Target: Orn/Lys/Arg decarboxylase C-terminal domain-containing protein, from a Lachnospiraceae bacterium, sequence: MTIYEAMTAPYEDIGMQEAEGRIPAETVCIYPPDIPVLIPGEIIRKEDMEEIRRAMESGRRVTGIYGGRIRVVKQ
Binder: a nanobody, starting sequence: QVQLQESGGGLVQAGGSLRLSCAASGSITDDDYVGWYRQAPGKQREFVAISGRLRNYYAGSVKGRFTISRDNAKNTVYLQMNSLEPEDTAVYYCNVYKDNVDYWGQGTQVTVSA

This is the structural model for those sequences.
Amino acid sequence: MTIYEAMTAPYEDIGMQEAEGRIPAETVCIYPPDIPVLIPGEIIRKEDMEEIRRAMESGRRVTGIYGGRIRVVKQ
Amino acid sequence: QVQLQESGGGLVQAGGSLRLSCAASGSITDDDYVGWYRQAPGKQREFVAISGRLRNYYAGSVKGRFTISRDNAKNTVYLQMNSLEPEDTAVYYCNVYKDNVDYWGQGTQVTVSA
């Protein structure tokens, strides 16, 4: 799925525990350093969610996740 | 304290290749983030590639053309740049994130002529 297709498709907000295998509709970044770990249109991998959880546990800023939920393309 | 020195920049024709190297003065382990960012004149610095703990990440504009690698035994990070385009012209900066500290190199110029 292209970035444009993902960003303009119908979406839903899901919990982080449900994210693996879904397609993000928005970018999720970790800072520092500035890393786009979830890219719209690309399938969310287990490794990506592990990186996000590690960043949150270490107190790093994670953008694109609000109230523990991720915006993904509707199935 | 980590000091970073980039090398391997230069002038290259479009379609060509370059390999950038970044020598670090301190130990780099698999838990450290190592990567490359770039800045063209008049633009903000942008993400290029980073080697994370479990996988590598690339900007969409370089995916499939650039490959990041590292040799922790030599404390060195590499960026292999293939199929270079004039839009890749920038100063390329090495970045290491270690022990909650960001370290940056001085940059190496890459110029891609049409």
């Amino acid at each position: 799925m292209t970035i444009y297709e993902a960003m303009t498709a119908p979406y839903e907000d899901i919990g982080m525990q449900e994210a693996e295998g879904r397609i993000p509709a928005e970018t999720v970044c970790i800072y520092p350093p500035d890393i786009p770990v979830l890219i719209p249109g690309e399938i969310i991998r287990k490794e990506d969610m592990e990186e996000i959880r590690r960043a949150m546990e270490s107190g790093r800023r994670v953008t694109g996740i609000y109230g523990g939920r991720i915006r993904v393309v509707k199935q | 304290q980590v000091q970073l020195q980039e090398s391997g920049g230069g002038l290259v024709q479009a379609g060509g290749s370059l390999r950038l190297s970044c020598a670090a003065s301190g130990s780099i382990t698999d838990d450290d983030y190592v990567g490359w960012y770039r800045q063209a004149p008049g633009k903000q610095r942008e993400f290029v590639a980073i080697s994370g703990r479990l996988r590598n990440y690339y900007a969409g504009s370089v995916k499939g053309r650039f490959t990041i690698s590292r040799d922790n035994a030599k404390n060195t990070v590499y960026l292999q740049m293939n199929s270079l385009e004039p839009e890749d012209t920038a100063v390329y900066y090495c970045n290491v994130y270690k022990d909650n500290v960001d370290y940056w190199g001085q940059g190496t110029q890459v110029t891609v002529s049409a």

Every structure and every binding effect described here is a computed prediction, and none comes from a measurement. Residue numbers simply count along each chain as shown.

## Round 1: Leu54Tyr + Asp102Ser

I'd welcome your opinion on whether Leu54Tyr + Asp102Ser, made together in the starting design, pushes the affinity of the binder up or down.

Prediction: Up, clearly, so both mutations carry forward as the running best. Leu54, in CDR2, packs against the target's Glu47 and Glu50. Tyr54 keeps those contacts, adds packing on the target's Glu51, and its backbone hydrogen-bonds to that same residue. In CDR3, Asp102 only grazes the target's Pro32 and Pro33, and Ser102 has no lasting contact. A likely reason is the larger surface of tyrosine, though the pair is not separated.

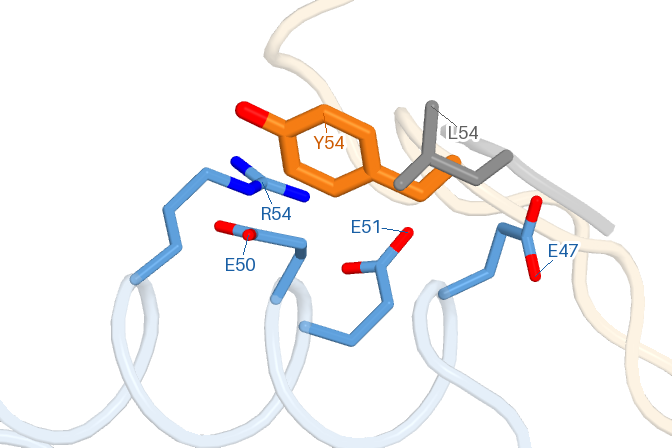
Leu54Tyr with the target's Glu47, Glu50, Glu51 and Arg54; the old side chain is gray, the new one orange and the target's residues blue. Here and below, any dashes link polar atoms that lie close in one sampled model; the description keeps to bonds found in a majority of the models.

## Round 2: Tyr54Gln + Arg55Ser

Does the Tyr54Gln + Arg55Ser variant retain less affinity for the target than the running best?

Prediction: Yes, far less, and the running best stands. In CDR2, Tyr54 packs on the target's Glu47, Glu50 and Glu51. Its neighbor Arg55 forms a salt bridge with the target's Asp48, despite sitting near the like-charged Arg45 of the target. With both replaced, the model finds no reliable way to dock the binder. Serine carries no charge to pair with Asp48, which may be part of the problem.

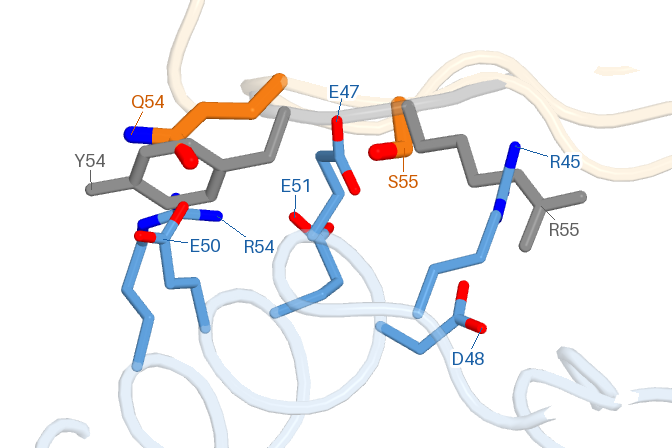
Tyr54Gln and Arg55Ser with the target's Arg45, Glu47, Asp48, Glu50, Glu51 and Arg54.

## Round 3: Tyr57Leu + Tyr97Arg

Would you be able to tell me whether Tyr57Leu + Tyr97Arg damages the interface between this binder and the target?

Prediction: Yes, binding likely suffers badly, and neither mutation is kept. Tyr57, in CDR2, packs on the target's Ile35, Val37 and Glu51 and hydrogen-bonds to its Asp48. Tyr97, in CDR3, packs on the target's Pro32, Pro33 and Arg60. The variant has no trustworthy modelled pose. One plausible cause is that Arg97 brings a positive charge close to the target's own Arg60.

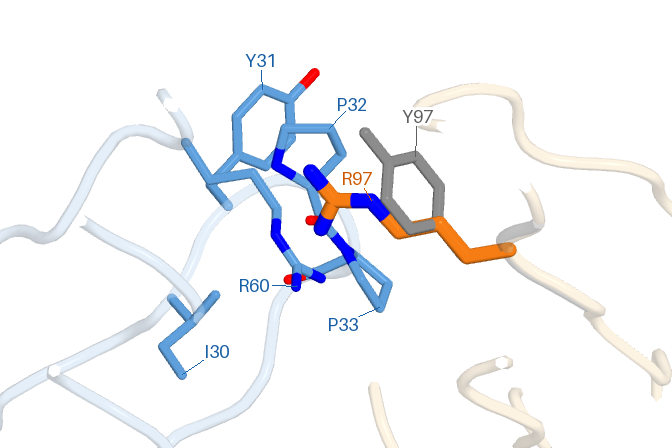
Tyr97Arg, laid onto the earlier design's pose, with the target's Ile30, Tyr31, Pro32, Pro33 and Arg60.

## Round 4: Arg53Tyr + Tyr57Lys

Does Arg53Tyr + Tyr57Lys, both in CDR2, push the affinity of the binder up or down?

Prediction: Down, clearly, and the running best is unchanged. Position 53 looks much the same: its backbone still hydrogen-bonds to the target's Glu51, and its side chain still packs on Arg54. Lys57 gains salt bridges with the target's Glu42 and Asp48 and a hydrogen bond to the backbone of Val37, but loses the packing on Ile35 and Val37. The new charge pairs probably don't make up for the lost aromatic surface.

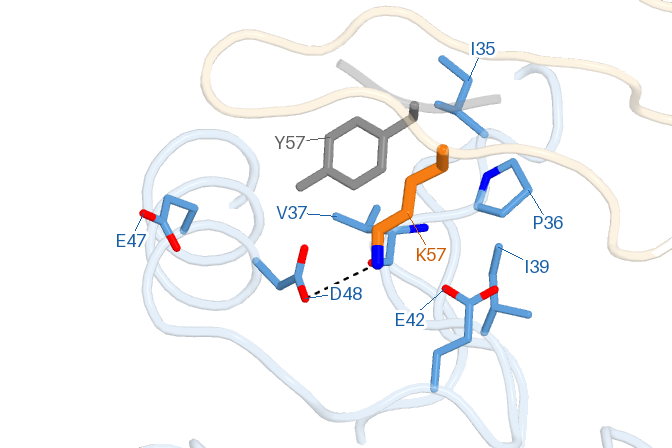
Tyr57Lys with the target's Ile35, Pro36, Val37, Ile39, Glu42, Glu47 and Asp48.

## Round 5: Tyr33Phe + Tyr54Asp

Does the Tyr33Phe + Tyr54Asp variant hold on to less affinity than the running best?

Prediction: Yes, far less; the mutations are dropped. Tyr33, in CDR1, packs on the target's Pro33, Ile35, Arg54 and Arg60 and hydrogen-bonds to Glu51 and Arg54. Tyr54 lies against the target's Glu47, Glu50 and Glu51. No dependable pose emerges for the variant. Asp54 would put a negative charge among those three glutamates, a likely source of repulsion, while Phe33 lacks the hydroxyl group.

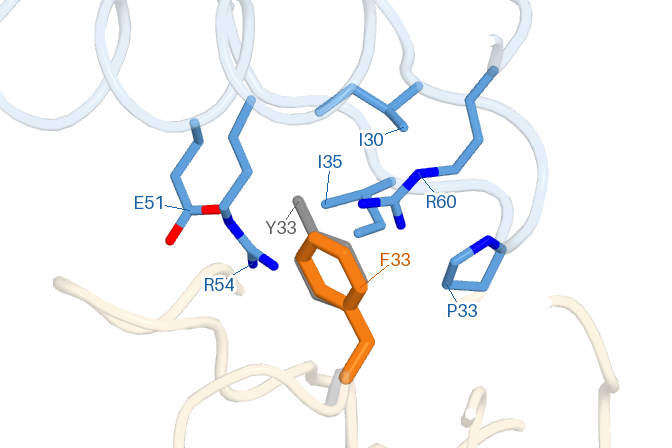
Tyr33Phe, laid onto the earlier design's pose, with the target's Ile30, Pro33, Ile35, Glu51, Arg54 and Arg60.

## Round 6: Arg53His + Asn56Pro

Would you be able to tell me whether Arg53His + Asn56Pro, another CDR2 pair, damages the interface?

Prediction: No, it likely benefits binding, by a clear margin, and both mutations join the running best. Arg53 packs on the target's Arg54, and its backbone hydrogen-bonds to Glu51. His53 keeps both contacts, packs on Glu51 as well, and adds side-chain hydrogen bonds to Glu51 and Arg54. Less positive charge facing Arg54 may help. Residue 56 has no lasting contact before or after, so what Pro56 contributes remains open.

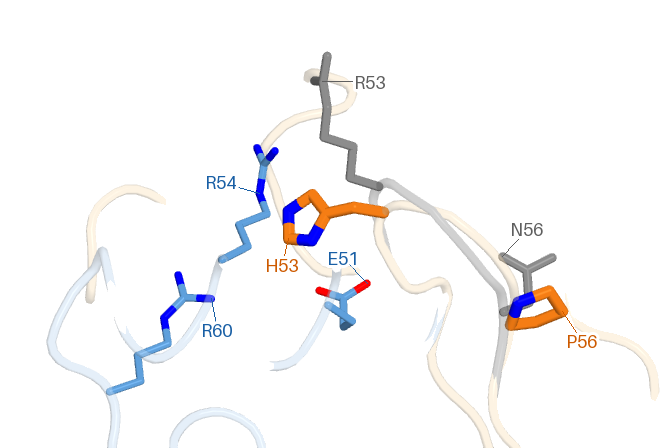
Arg53His and Asn56Pro with the target's Glu51, Arg54 and Arg60.

## Round 7: Tyr54His + Arg55Asn

Your opinion, please: does Tyr54His + Arg55Asn push the affinity up or down?

Prediction: Down, clearly, so Tyr54 and Arg55 stay. The binder also settles in a different modelled pose. His54 leaves the target's Glu47, Glu50 and Glu51, packs on Ile39 and Glu42, and hydrogen-bonds to the backbone of Pro36. Asn55 contacts the target's Glu42 in place of the salt bridge Arg55 makes with Asp48. Neutral asparagine probably cannot stand in for that charge pair.

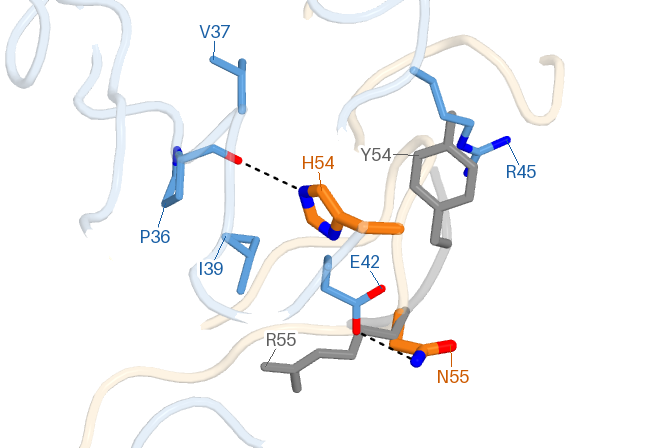
Tyr54His and Arg55Asn, with the old binder laid onto the new pose, and the target's Pro36, Val37, Ile39, Glu42 and Arg45.

## Round 8: Tyr57Asn + Tyr97Ile

Does the Tyr57Asn + Tyr97Ile variant retain less affinity for the target than the running best?

Prediction: Yes, far less, and the running best stands. Tyr57 packs on the target's Ile35, Val37 and Asp48 and hydrogen-bonds to Asp48, while Tyr97 packs on Pro32 and Pro33. The variant's placement on the target cannot be modelled with confidence. Asparagine is smaller and more polar than tyrosine, so it likely covers the greasy Ile35 and Val37 poorly.

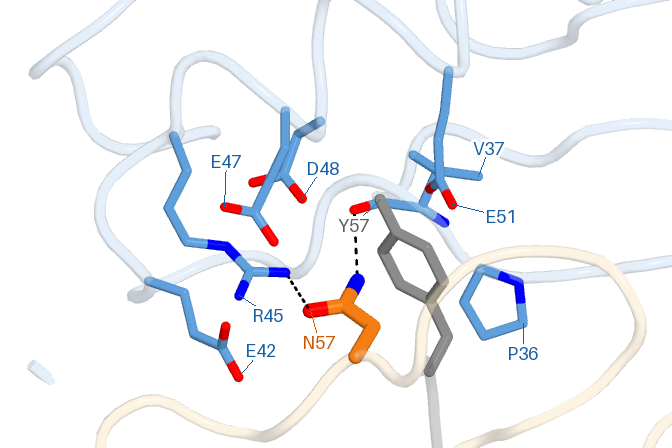
Tyr57Asn with the target's Pro36, Val37, Glu42, Arg45, Glu47, Asp48 and Glu51.

## Round 9: Tyr54His + Tyr57Arg

Is the interface between this binder and the target damaged by Tyr54His + Tyr57Arg?

Prediction: Yes, binding likely suffers badly, and neither mutation carries forward. Tyr54 packs on the target's Glu47, Glu50 and Glu51; Tyr57 packs on Ile35, Val37 and Asp48 and hydrogen-bonds to Asp48. The model gives no firm pose for the replacements. Arg57 could in principle pair with Asp48, but it lacks an aromatic ring to lay against Ile35 and Val37, which may matter more.

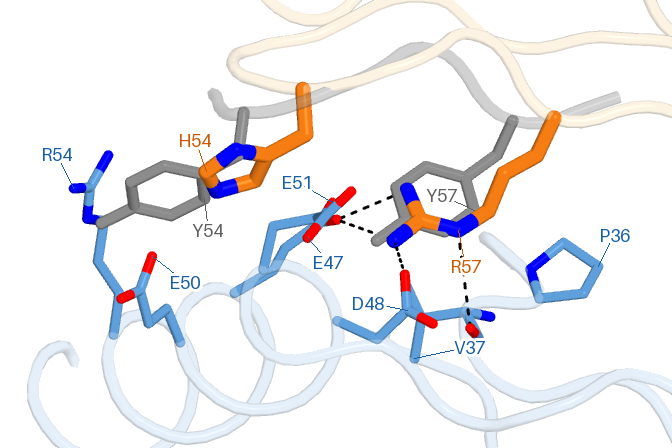
Tyr54His and Tyr57Arg with the target's Pro36, Val37, Glu47, Asp48, Glu50, Glu51 and Arg54.

## Round 10: Arg55Tyr

I'd welcome your opinion on whether Arg55Tyr, made alone, pushes the affinity of the binder up or down.

Prediction: Down, clearly, and Arg55 stays. Arg55 packs on the target's Arg45 and forms a salt bridge with Asp48. In the variant the whole pose shifts: Tyr55 packs on the target's Met1, Thr2 and Ile3, and its backbone hydrogen-bonds to Glu42. As a single mutation, this ties the predicted loss to position 55 itself. Tyrosine has no positive charge to offer Asp48, the likeliest reason.

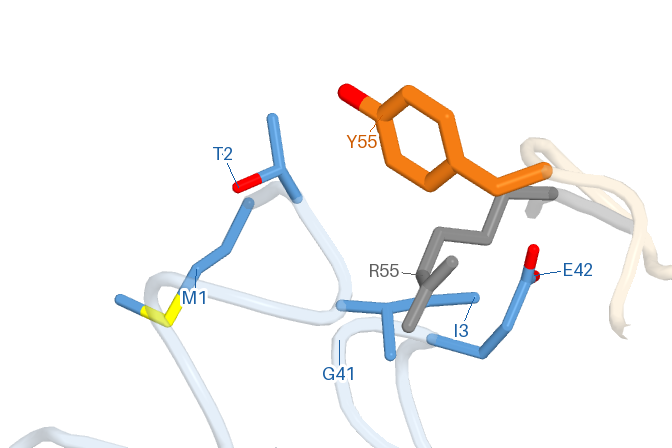
Arg55Tyr, with the old binder laid onto the new pose, and the target's Met1, Thr2, Ile3, Gly41 and Glu42.

## Round 11: Tyr57Trp + Tyr97Val

Does the Tyr57Trp + Tyr97Val variant keep less affinity than the running best?

Prediction: Yes, it retains clearly less, so both tyrosines remain. Trp57 still packs on the target's Val37 and Asp48 and hydrogen-bonds to Asp48. It gains packing on Glu51 and a hydrogen bond to the backbone of Val37, but loses Ile35. Val97 touches Pro32 and no longer Pro33. The smaller valine may cover the prolines too thinly, though the pair leaves the share of each mutation unsettled.

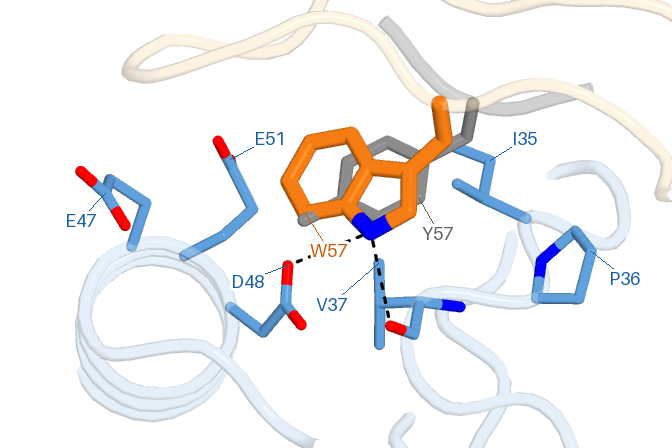
Tyr57Trp with the target's Ile35, Pro36, Val37, Glu47, Asp48 and Glu51.

## Round 12: Tyr33Asp + Arg55Glu

Would you be able to tell me whether Tyr33Asp + Arg55Glu damages the interface between this binder and the target?

Prediction: Yes, binding likely suffers badly; the running best is unchanged. Tyr33 packs on the target's Pro33, Ile35, Glu51 and Arg60 and hydrogen-bonds to the last two. Arg55 holds its salt bridge with Asp48. The variant yields no convincing pose. Both replacements are negatively charged and would face the target's Glu51 and Asp48, so repulsion is a reasonable explanation.

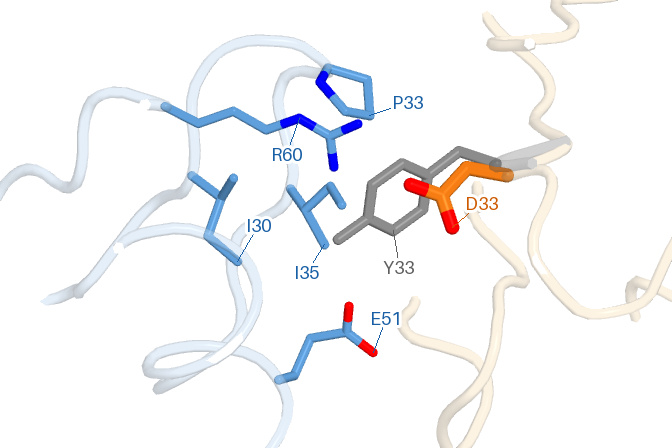
Tyr33Asp, laid onto the earlier design's pose, with the target's Ile30, Pro33, Ile35, Glu51 and Arg60.

## Round 13: Tyr33His + Tyr97Gly

Up or down: which way does Tyr33His + Tyr97Gly push the affinity of the binder?

Prediction: Down, clearly, and neither mutation is kept. His33 preserves the hydrogen bonds to the target's Glu51 and Arg60 and the packing on Ile35 and Arg60, but no longer packs on Pro33 or Glu51. Gly97 has no lasting contact, where Tyr97 packs on Pro32 and Pro33. The binder's Tyr37, Asn95 and Trp104 move onto Pro33, apparently without making up the difference. Glycine has no side chain to pack with, a probable part of the loss.

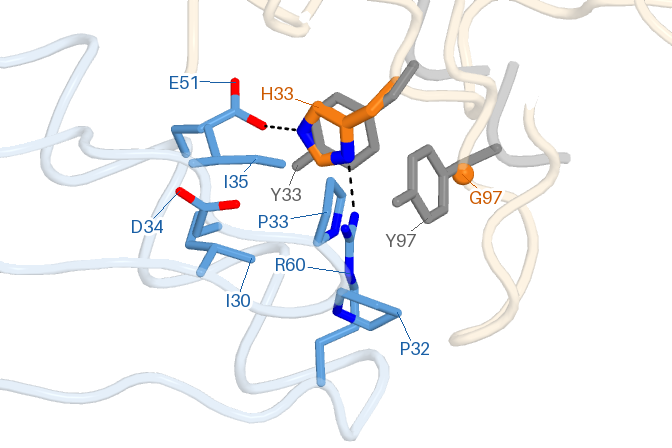
Tyr33His and Tyr97Gly with the target's Ile30, Pro32, Pro33, Asp34, Ile35, Glu51 and Arg60.

## Round 14: His53Glu + Tyr54Ile

Does the His53Glu + Tyr54Ile variant retain less affinity for the target than the running best?

Prediction: Yes, far less, so His53 and Tyr54 stay. His53 hydrogen-bonds to the target's Glu51 and Arg54 and packs on both; Tyr54 packs on Glu47, Glu50 and Glu51. No pose of the variant can be relied on. Glu53 would bring a negative charge up to the target's Glu51, which probably repels it.

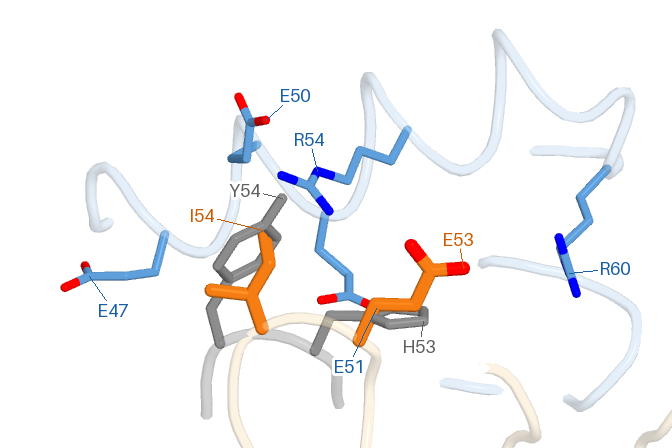
His53Glu and Tyr54Ile with the target's Glu47, Glu50, Glu51, Arg54 and Arg60.

## Round 15: Tyr57Glu + Tyr58Leu

Does Tyr57Glu + Tyr58Leu harm the interface between this binder and the target?

Prediction: Yes, binding likely suffers badly, and the running best stands. Tyr57 packs on the target's Ile35, Val37 and Asp48 and hydrogen-bonds to Asp48. Tyr58, also in CDR2, makes only slight contact with Ile39. The variant fails to give a settled pose. Glu57 would set a negative charge beside Asp48, a likely cause of trouble.

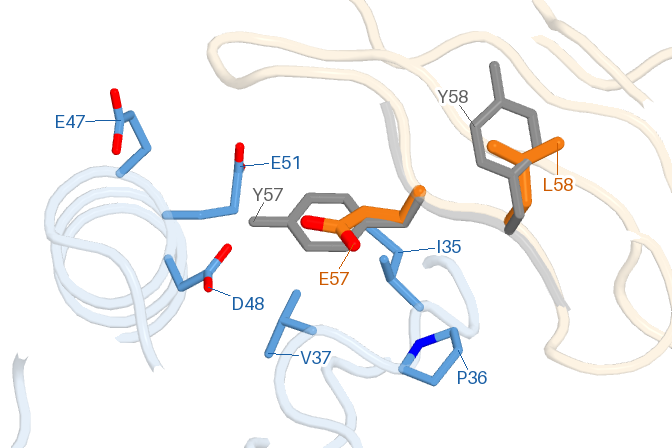
Tyr57Glu and Tyr58Leu, laid onto the earlier design's pose, with the target's Ile35, Pro36, Val37, Glu47, Asp48 and Glu51.

## Round 16: Ile50Phe

I'd welcome your opinion on whether Ile50Phe, a single mutation in CDR2, pushes the affinity of the binder up or down.

Prediction: Up, by a large margin, and Phe50 enters the running best. Ile50 packs on the target's Pro33 and Ile35. Phe50 gives up Pro33 but packs on Ile35, Val37 and Glu51. Around it, the binder's Tyr37 and Asn95 take up Pro33, while Tyr33 loses Pro33, Ile35 and its hydrogen bond to Glu51. The larger aromatic side chain likely covers more of the target's greasy strand, outweighing those losses.

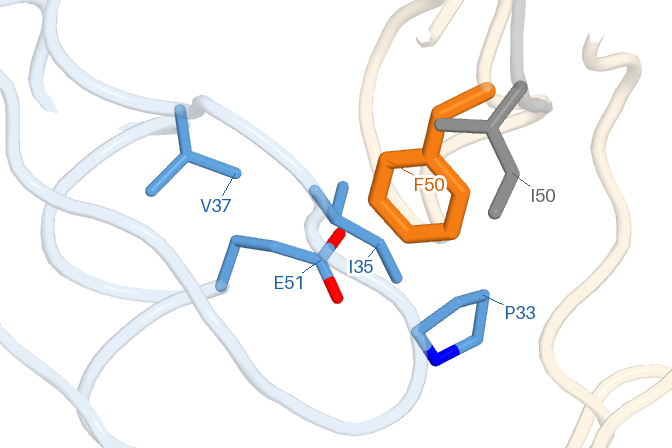
Ile50Phe with the target's Pro33, Ile35, Val37 and Glu51.

## Round 17: His53Tyr + Arg55Tyr

Does the His53Tyr + Arg55Tyr variant retain less affinity for the target than the running best?

Prediction: Yes, it holds clearly less, and neither mutation is adopted. Tyr53 keeps its backbone hydrogen bond to the target's Glu51 and its packing on Arg54, but loses the side-chain contacts His53 makes with Glu51. Tyr55 packs on Arg45 and Glu47 and hydrogen-bonds to Asp48, where Arg55 has a salt bridge. Losing that charge pair is a likely contributor.

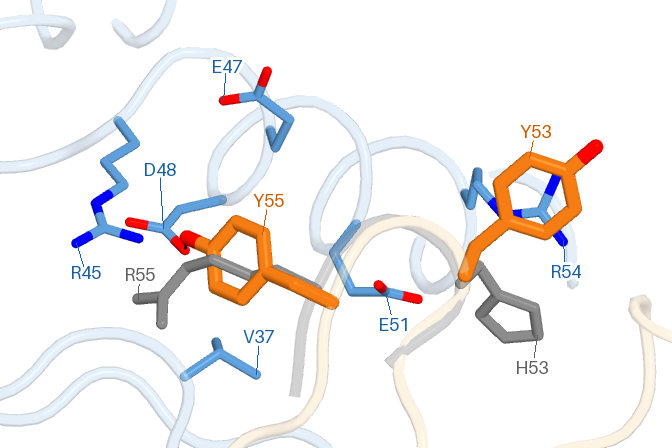
His53Tyr and Arg55Tyr with the target's Val37, Arg45, Glu47, Asp48, Glu51 and Arg54.

## The overall best

The best design is the one from round 16, carrying Ile50Phe, Arg53His, Leu54Tyr, Asn56Pro and Asp102Ser. It is predicted to bind far better than the starting design.

Final binder sequence: QVQLQESGGGLVQAGGSLRLSCAASGSITDDDYVGWYRQAPGKQREFVAFSGHYRPYYAGSVKGRFTISRDNAKNTVYLQMNSLEPEDTAVYYCNVYKDNVSYWGQGTQVTVSA

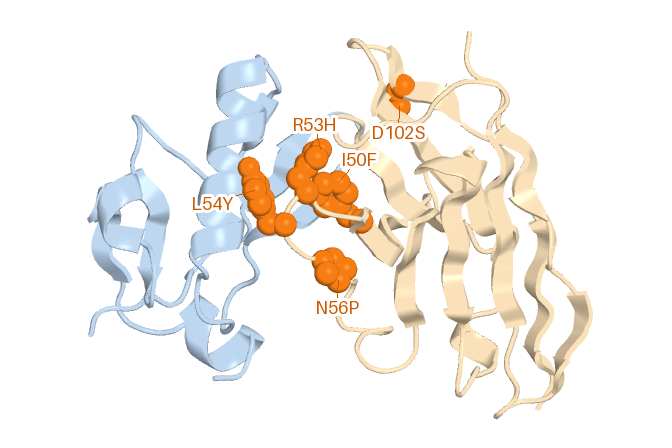
The whole final complex, with the target in pale blue, the binder in pale orange and the side chains that differ from the start as orange spheres.

## What this target wants from a binder

The predictions favor a CDR2 that is aromatic where it meets the target's strand and positively charged where it meets Asp48. Position 50 gives the clearest gain: phenylalanine, tested alone, suits Ile35 and Val37. Position 55 calls for arginine to pair with Asp48; all five variants that replace it are predicted to lose, one of them as a single mutation.

Tyrosine looks best at 57, where it combines packing on the strand with a hydrogen bond to Asp48. Six replacements, even tryptophan, fall short, though always alongside a second mutation. Tyrosine also looks best at 54, against Glu47, Glu50 and Glu51, and histidine at 53, beside Glu51 and Arg54, again judged only from pairs. Tyr33 and Tyr97, which reach Arg60 and the proline loop, are likewise worth keeping, with the same doubt.

Some final contacts were never tested by mutation: Asp31 with the target's Arg54, Lys63 with its Glu42, and Phe47 with its Pro36. Leaving them alone is the cautious choice.

Above all, avoid adding negative charge opposite the target's Asp48 and its glutamates. Every variant that does so, at 33, 53, 54, 55 or 57, is predicted to fare far worse, though each carries a second mutation. Be wary, too, of trading the tyrosines at 57 and 97 for small or purely aliphatic side chains.